Side-chain replacements in an antibody Fv against a DUF4351 protein

The surface this Fv covers is a short loop and the helices around it, with an acidic stretch flanked by aromatic side chains and lysines. It belongs to a DUF4351 domain-containing protein from Lysinibacillus sp. FSL H8-0500, and the sequence shown may be one domain of it.

Target: MTLAEILRNEGREEGRQEGRQEGEMQALSRMTIIQLTQKFGELPEKLKHRISQANIEALNQIVSNIFTFSDLDEVKGYLFQ

Starting Fv: VH: QVQLVQSGAEVKKPGSSVKVSCKASGGNIRRDPVSWVRQAPGQGLEWMGWIKSINRSTNYAQKFQGRVIITADESSNTAYMELNSLKSEDTAVYYCAKVEDRSGSYGGSTSRNGFGIWGQGTMVTVSS VL: DIVLTQTPLSLPVSLGDQASISCRSSQSLDDEDGTPVLHWYLQKPGQSPKLLIYKVSNRASGVPDRFSGSGSGTDFTLKISRVEAEDLGVYFCSQVDYSFRRTFGAGTKLELK

Co-folded model of the target and the binder:
Amino acid sequence: MTLAEILRNEGREEGRQEGRQEGEMQALSRMTIIQLTQKFGELPEKLKHRISQANIEALNQIVSNIFTFSDLDEVKGYLFQ
Amino acid sequence: QVQLVQSGAEVKKPGSSVKVSCKASGGNIRRDPVSWVRQAPGQGLEWMGWIKSINRSTNYAQKFQGRVIITADESSNTAYMELNSLKSEDTAVYYCAKVEDRSGSYGGSTSRNGFGIWGQGTMVTVSS
Amino acid sequence: DIVLTQTPLSLPVSLGDQASISCRSSQSLDDEDGTPVLHWYLQKPGQSPKLLIYKVSNRASGVPDRFSGSGSGTDFTLKISRVEAEDLGVYFCSQVDYSFRRTFGAGTKLELK
Repeated sequence: MTLAEILRNEGREEGRQEGRQEGEMQALSRMTIIQLTQKFGELPEKLKHRISQANIEALNQIVSNIFTFSDLDEVKGYLFQ
Repeated sequence: QVQLVQSGAEVKKPGSSVKVSCKASGGNIRRDPVSWVRQAPGQGLEWMGWIKSINRSTNYAQKFQGRVIITADESSNTAYMELNSLKSEDTAVYYCAKVEDRSGSYGGSTSRNGFGIWGQGTMVTVSS
Repeated sequence: DIVLTQTPLSLPVSLGDQASISCRSSQSLDDEDGTPVLHWYLQKPGQSPKLLIYKVSNRASGVPDRFSGSGSGTDFTLKISRVEAEDLGVYFCSQVDYSFRRTFGAGTKLELK
């Protein structure tokens, strides 16, 4: 295997890994919005946008605690510091 | 409409502990945090912490971390505040307080509202 | 912690005067929706505090329309258009963060001259 082939293989694998991570984040944020909509009804657009930008830790915390939430202020607590 | 009734006044020695109760009636305390707020004589209001009894989560003000324990008993609809290692500076009226009840459904933004419901206060005097 | 600074600490008035109380925060209280979470309480002697104004400008149930609140960011004001005897007492501002932690101003005592 030549140096050029090694570098091309590293670039392809890096691209696949980044695409997989982005896809997982998009799926988690979409599922989070679905779950919150089921519980609270239609969400404000600003809140949906913020959820779409949230990191995986914040999204996992929201999903893990959703059954104990009383209102959207508690959801905002995981998105804003 | 929820009402909060607190236990009676207490006189304590330095180094001891006090546990004040706050019983709710006309609703339950399961989903809304119950906060504790104290007021030393002639002084302002000082938030101590809250408990959300549905999942027993708590949050304490840094000043009281390690000395305050806030608990709840859902079966008696009662919250408790215990303050340990009492000093004369802990002489104060201790209040429980919460936001008003939710308006019929989940999804209202009421958790960051003001305290519309207060207990009558419990005087705790720490003296030797 | 967010610090709330009230001015004045003592406000002598005559009945019928207009009164104005300031509350300034050490950092912005704006919500993501642009609605600040700043509340006002009145405490009369020997009583528990009572909620007067919530979220800057909303009067609590039973609060007369002579009370009004305004402000945004770090600067908030409570106004009483015509002070009555029942309005005397100590006024506190308070804020609530996203962890539902609360802090209070030191209070403003509204008293007769």

Every structure and outcome here reflects a prediction about the interface, not a laboratory measurement. Binder residues carry H: or L: for the heavy or light chain, numbered sequentially along each; target residues have no prefix. Each candidate is compared with the parent sequence, the best design up to that point.

Initially, CDR-H1 and CDR-H2 meet Thr68, Ser70 and Glu74, CDR-H3 runs along Asp71 and Asp73, and the light chain extends the footprint to Lys76 and Phe80.

Candidate 1 combines H:T110S and L:E32Y. H:Thr110 hydrogen-bonds to Asp71 through its backbone, and L:Glu32 rests on Phe80. Next to the parent sequence, the variant is predicted to bind better. H:Ser110 keeps the backbone bond, while L:Tyr32 retains Phe80, packs against Lys46 and hydrogen-bonds to that lysine's backbone. The ring's wider reach is a plausible cause, though the replacements are not separated here. Both carry forward.

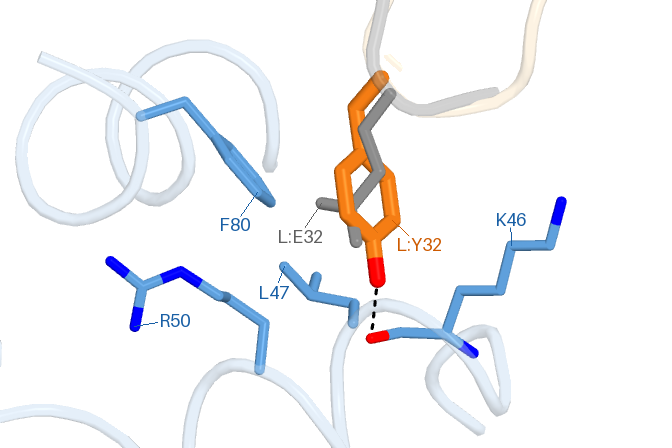
L:E32Y beside Lys46, Leu47, Arg50 and Phe80, with the old side chain gray, the new one orange and target residues blue. Only one of the repeated predictions is pictured each time, with dashes for its possible hydrogen bonds; the text follows the consensus of the predictions, so the two can differ.

Candidate 2 makes L:D31P and L:Y98F. L:Asp31 forms a salt bridge with Lys76 while lying near the like-charged Asp73, and L:Tyr98 covers Lys76 and Phe80. The computed binding call is a loss. No reliable pose emerges, so the new contacts are unknown. Losing the charge, constraining CDR-L1 with proline or removing the tyrosine hydroxyl could each contribute.

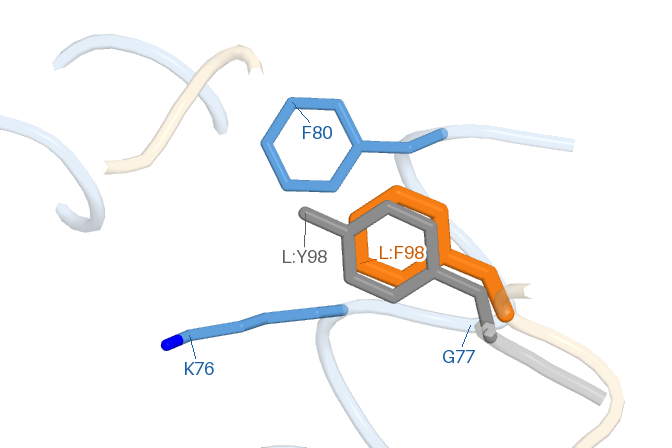
L:Y98F with Lys76, Gly77 and Phe80 of the target.

Candidate 3 makes H:Y106H and H:R112A in CDR-H3. H:Tyr106 only grazes Phe40, whereas H:Arg112 lies against Asp73 and bonds to it through its own backbone. Modelled binding is impaired. H:His106 has no persistent contact, and H:Ala112 keeps only the backbone bond, although CDR-L1 adds packing against Leu47 and Lys76. Removing a long, positive side chain from the acidic stretch may be the cost, but the histidine cannot be excluded.

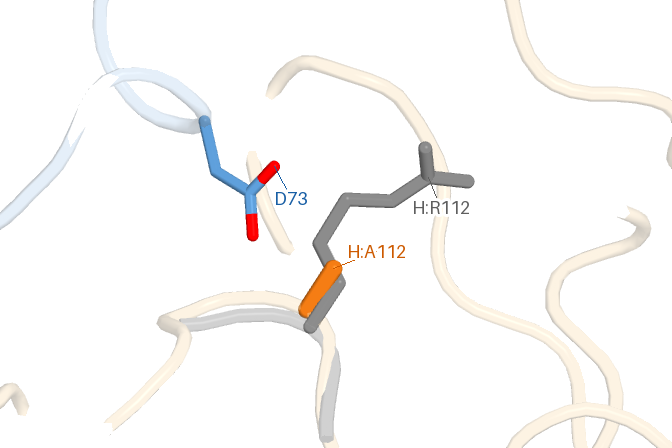
H:R112A next to the target's Asp73.

Candidate 4 pairs H:S57T with the reversion L:Y32E. H:Ser57, in CDR-H2, has no lasting target contact, while L:Tyr32 engages Lys46 and Phe80. Predicted affinity turns out lower. H:Thr57 also finds no steady partner, and L:Glu32 keeps only Phe80. The lost packing and hydrogen bond at Lys46 are the likelier explanation.

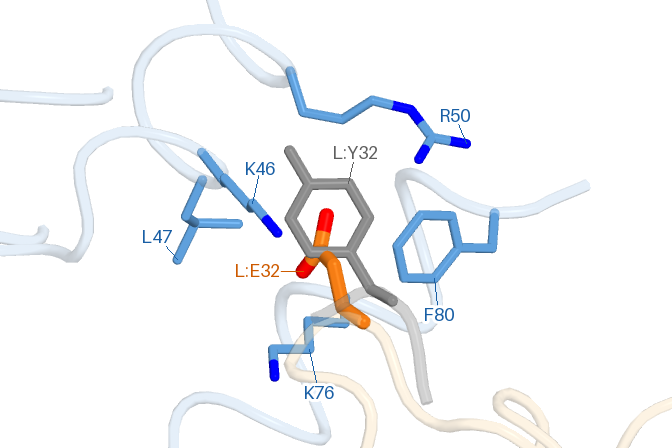
L:Y32E among Lys46, Leu47, Arg50, Lys76 and Phe80.

Candidate 5 makes the single replacement H:K52L in CDR-H2. H:Lys52 hydrogen-bonds to the Thr68 backbone and lies along Glu74, forming a salt bridge with it. In the prediction, the change seems to strongly disfavor complex formation. The variant cannot be placed reliably on the target. Leucine offers neither a charge nor a side-chain hydrogen-bond donor, which suggests that the lysine's amino group anchors this loop.

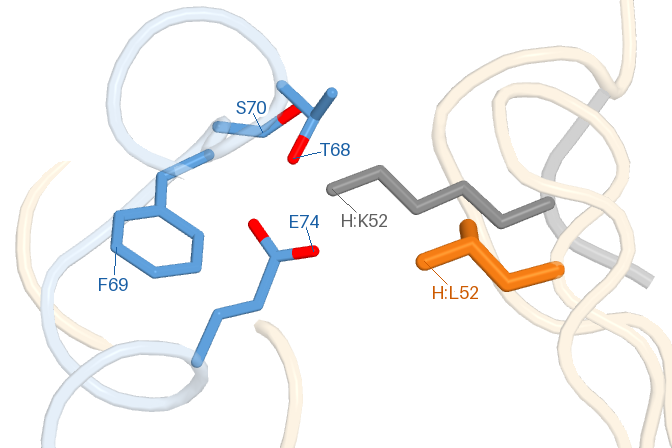
H:K52L facing Thr68, Phe69, Ser70 and Glu74.

Candidate 6 reverses a charge in CDR-H3 with H:D101R. H:Asp101 makes no consistent contact with the target. Next to the parent sequence, the variant is expected to bind better. H:Arg101 forms a salt bridge with Asp71, which H:Arg102 gives up. Elsewhere, L:Tyr32 gains packing against Leu47 and Lys76, and H:Arg112 comes near the like-charged Lys76. Since one bridge replaces another, the benefit may come from better geometry or from exchanging a negative charge for a positive one near an acidic surface. The replacement is kept.

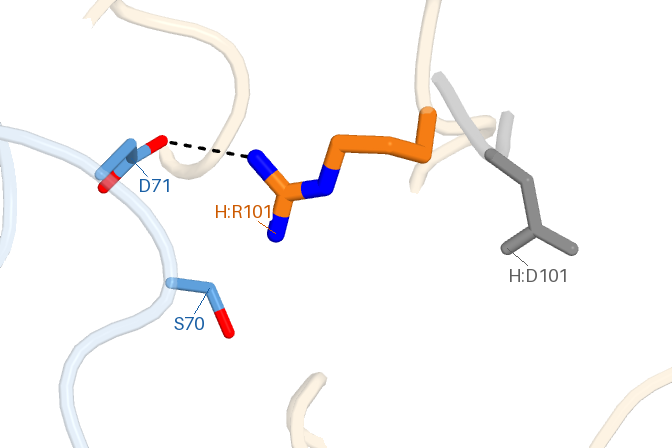
H:D101R alongside Ser70 and Asp71.

Candidate 7 combines H:S109H and L:F100Y. H:Ser109 brushes Asp71, Asp73 and Lys76, and L:Phe100, in CDR-L3, lies across Asp73 and Glu74. The computed binding call is a large loss. Yet H:His109 packs against Leu72, Asp73 and Lys76 and hydrogen-bonds to the latter two, while L:Tyr100 keeps its packing and adds bonds to the Asp73 and Glu74 backbone. These contacts do not explain the result; crowding or the cost of burying polar groups is possible.

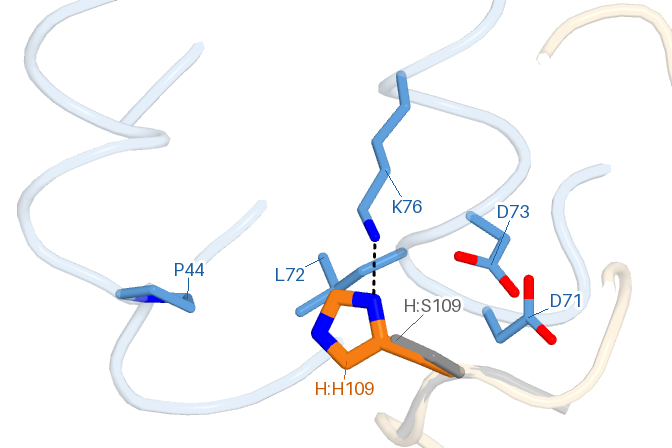
H:S109H with Pro44, Asp71, Leu72, Asp73 and Lys76.

Candidate 8 joins H:K52L to H:G107Y. H:Lys52 holds the Thr68 backbone and Glu74, while H:Gly107 just reaches Phe40 and Leu72. Modelled binding is severely impaired. H:Leu52 merely skims Glu74, and H:Tyr107 makes little contact with Phe40. New hydrogen bonds from H:Arg31 to the Thr68 backbone and from H:Ser110 to Asp71 do not compensate. Given candidate 5, losing the lysine probably suffices, leaving the tyrosine's effect unknown.

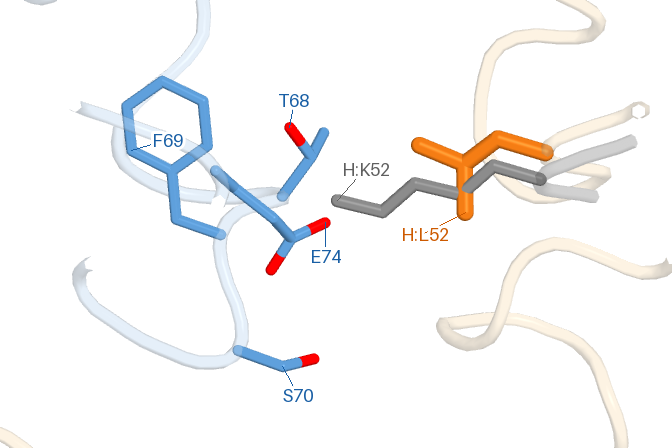
H:K52L near Thr68, Phe69, Ser70 and Glu74.

Candidate 9 makes H:S110H and H:R112N. The backbones of H:Ser110 and H:Arg112 bond to Asp71 and Asp73 respectively, and the arginine also rests against Asp73, near Lys76. Predicted affinity comes out lower. H:His110 packs and hydrogen-bonds at Ser70 and Asp71, but H:Asn112 retains only its backbone bond. The H:Arg101 salt bridge disappears, as does the H:Arg31 backbone bond to Ser70. The added polar contacts may be a poor trade for two arginines engaging the acidic stretch.

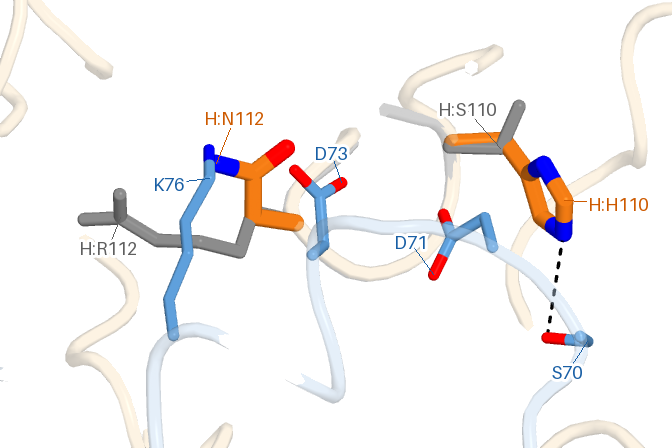
H:S110H and H:R112N beside Ser70, Asp71, Asp73 and Lys76.

Candidate 10 combines H:I54T and L:S99T. H:Ile54 sits against Thr68, and L:Ser99 has marginal contact with Gln81. Relative to the parent sequence, the pair is predicted to disfavor complex formation. H:Thr54 hardly reaches Thr68, and L:Thr99 remains peripheral. H:Arg31 also loses a bond to the Phe67 backbone, along with its proximity to Lys39. The smaller, more polar side chain in CDR-H2 probably covers Thr68 less well.

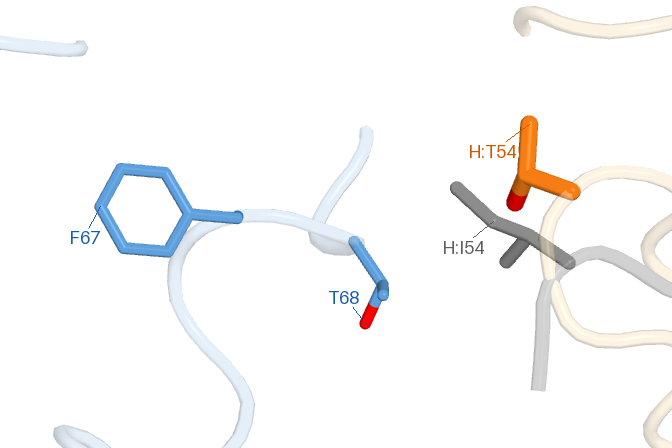
H:I54T next to Phe67 and Thr68.

Candidate 11 makes H:R31W and H:G108L. H:Arg31, in CDR-H1, bonds to the Phe67 backbone and, through its own backbone, to Ser70, but sits near the positive Lys39. H:Gly108 shares a backbone-to-backbone bond with Leu72. The variant is predicted to bind better than the parent sequence. H:Trp31 spreads over Thr68, Phe69 and Ser70, and H:Leu108 packs against Phe40 and Leu72, each keeping the bond made by its own backbone. H:Lys52 and H:Asn55 gain hydrogen bonds to Ser70 and Thr68 respectively. Added nonpolar burial and relief of charge repulsion plausibly both help, and the replacements carry forward together.

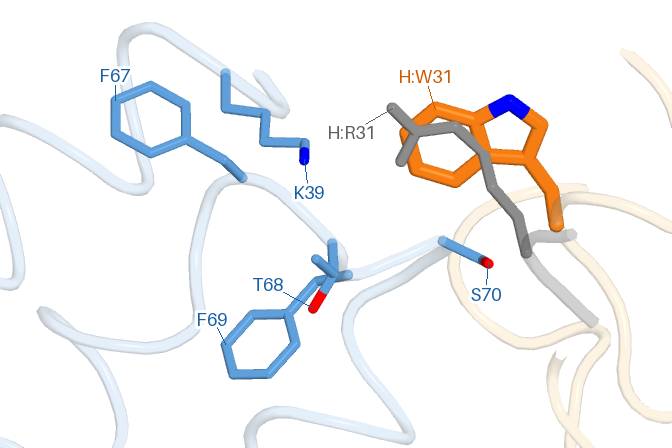
H:R31W with Lys39, Phe67, Thr68, Phe69 and Ser70.

Candidate 12 introduces H:G107P alone. H:Gly107 now lightly touches Asp71. The computed binding call is a loss. H:Pro107 touches Asp71 just as lightly, but H:Trp31 and H:Lys52 both lose their hydrogen bonds to Ser70. Proline restricts the backbone, so it may reshape CDR-H3 enough to shift how the neighboring loops sit.

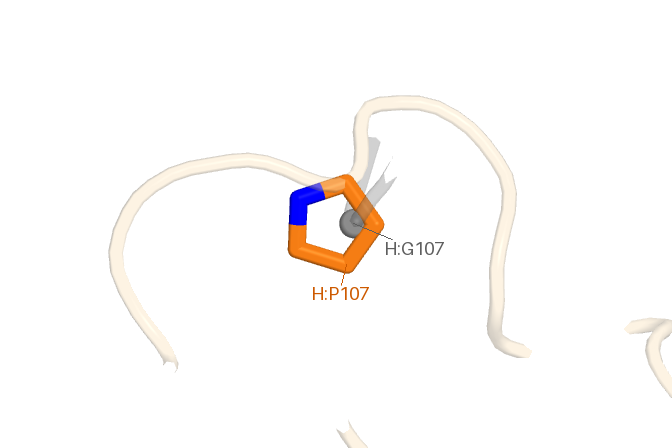
H:G107P, with no target residue close enough to be drawn.

Candidate 13 makes the reversions H:W31R and H:R101D. H:Trp31 covers Thr68 through Ser70, and H:Arg101 pairs with Asp71. Modelled binding is impaired. H:Arg31 regains the Phe67 bond but returns near Lys39 without the tryptophan's packing. H:Asp101 has no stable contact, and H:Arg102 resumes the bridge to Asp71. CDR-H2 also loses some contact with Thr68 and Ser70. This fits the earlier inferences about packing and charge, without apportioning the effect.

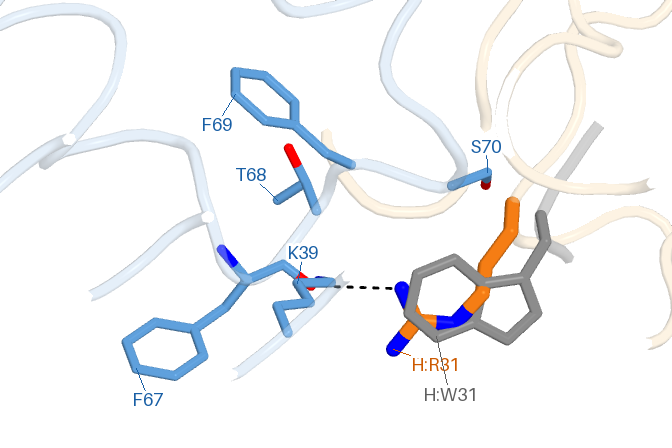
H:W31R beside Lys39 and the stretch from Phe67 to Ser70.

Candidate 14 pairs H:G107P with H:S110T. H:Gly107 grazes Asp71, to which H:Ser110 bonds through its backbone. Predicted affinity turns out lower. H:Pro107 has no sustained contact, while H:Thr110 adds a side-chain bond to Asp71 and a backbone bond to Asp73. Those additions do not account for a loss; the proline, unfavorable by itself, is the likelier cause.

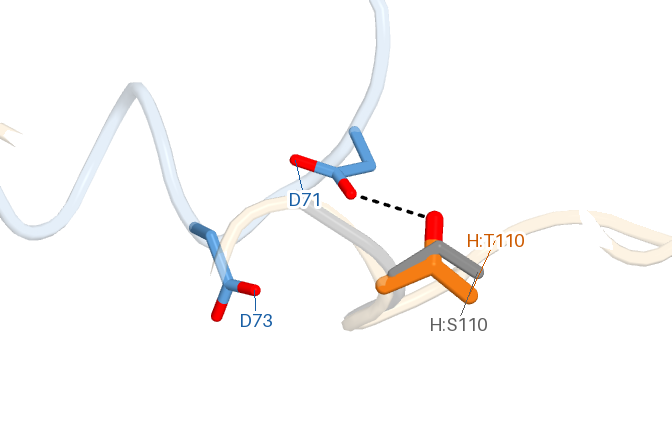
H:S110T alongside Asp71 and Asp73.

Candidate 15 combines H:K52Y and L:Y98L. H:Lys52 links the Thr68 backbone, Ser70 and Glu74, and L:Tyr98 lies on Lys76 and Phe80. As modelled, the pair seems to strongly disfavor complex formation. No dependable arrangement of the complex is found. Tyrosine cannot reproduce the lysine's salt bridge, consistent with the leucine results at that position, though losing the light-chain ring may also matter.

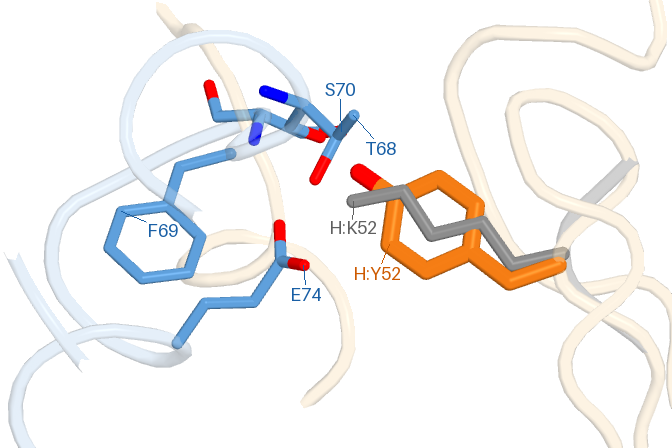
H:K52Y laid onto the parent sequence's pose, with Thr68, Phe69, Ser70 and Glu74.

Candidate 16 makes L:Y32E by itself. L:Tyr32 packs against Lys46, Leu47, Lys76 and Phe80. Next to the parent sequence, the variant is expected to bind worse. L:Glu32 gains a salt bridge with Arg50 but retains packing only at Phe80, and L:Asp31 loses its bridge to Lys76 along with its closeness to Asp73. This isolates the preference for tyrosine and suggests that broad aromatic contact is worth more here than the new ion pair.

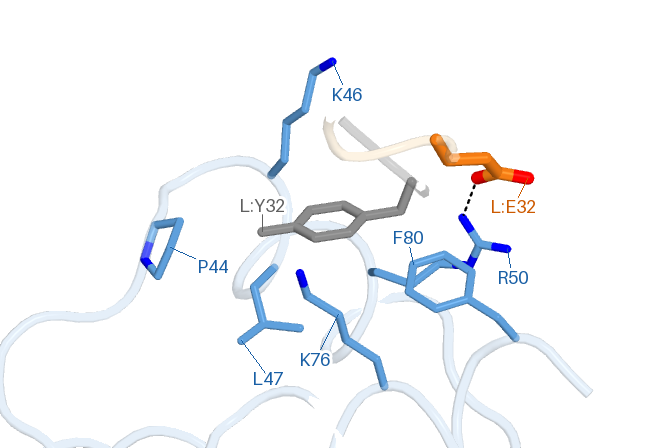
L:Y32E with Pro44, Lys46, Leu47, Arg50, Lys76 and Phe80.

The best design overall is candidate 11, carrying H:R31W, H:D101R, H:G108L, H:T110S and L:E32Y. It is predicted to bind far better than the starting Fv, although its modelled interface is only moderately certain.

Final Fv: VH: QVQLVQSGAEVKKPGSSVKVSCKASGGNIRWDPVSWVRQAPGQGLEWMGWIKSINRSTNYAQKFQGRVIITADESSNTAYMELNSLKSEDTAVYYCAKVERRSGSYGLSSSRNGFGIWGQGTMVTVSS VL: DIVLTQTPLSLPVSLGDQASISCRSSQSLDDYDGTPVLHWYLQKPGQSPKLLIYKVSNRASGVPDRFSGSGSGTDFTLKISRVEAEDLGVYFCSQVDYSFRRTFGAGTKLELK

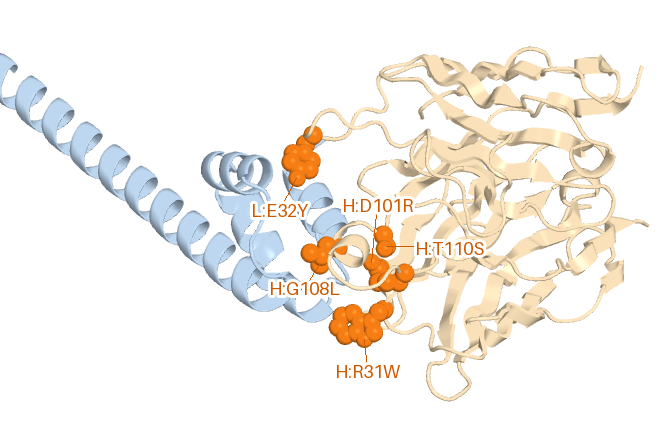
The whole final complex, with the target pale blue, the binder pale orange and side chains that differ from the start as orange spheres.

Against this target, the predictions favor positive side chains along the acidic stretch: H:Lys52 at Glu74, H:Arg101 at Asp71 and, less certainly, H:Arg112 at Asp73. Every candidate lacking that lysine shows a large predicted loss. The CDR-H3 backbone supplies hydrogen bonds from Asp71 to Asp73, supported by the small polar side chain of H:Ser111.

Around this center, they favor aromatic or nonpolar packing. The clearest case is L:Tyr32 between Lys46 and Phe80. H:Trp31 over Thr68 to Ser70, H:Leu108 against Phe40 and Leu72, H:Ile54 on Thr68 and the rings of L:Tyr98 and L:Phe100 fit the pattern, although their evidence comes from paired replacements, as does that for the L:Asp31 bridge to Lys76.

The predictions argue against uncharged replacements for H:Lys52, acidic residues at H:101 or L:32, and proline at H:107. Histidine at H:109 or H:110 also warrants caution, since both appear in candidates that gain hydrogen bonds yet lose predicted affinity.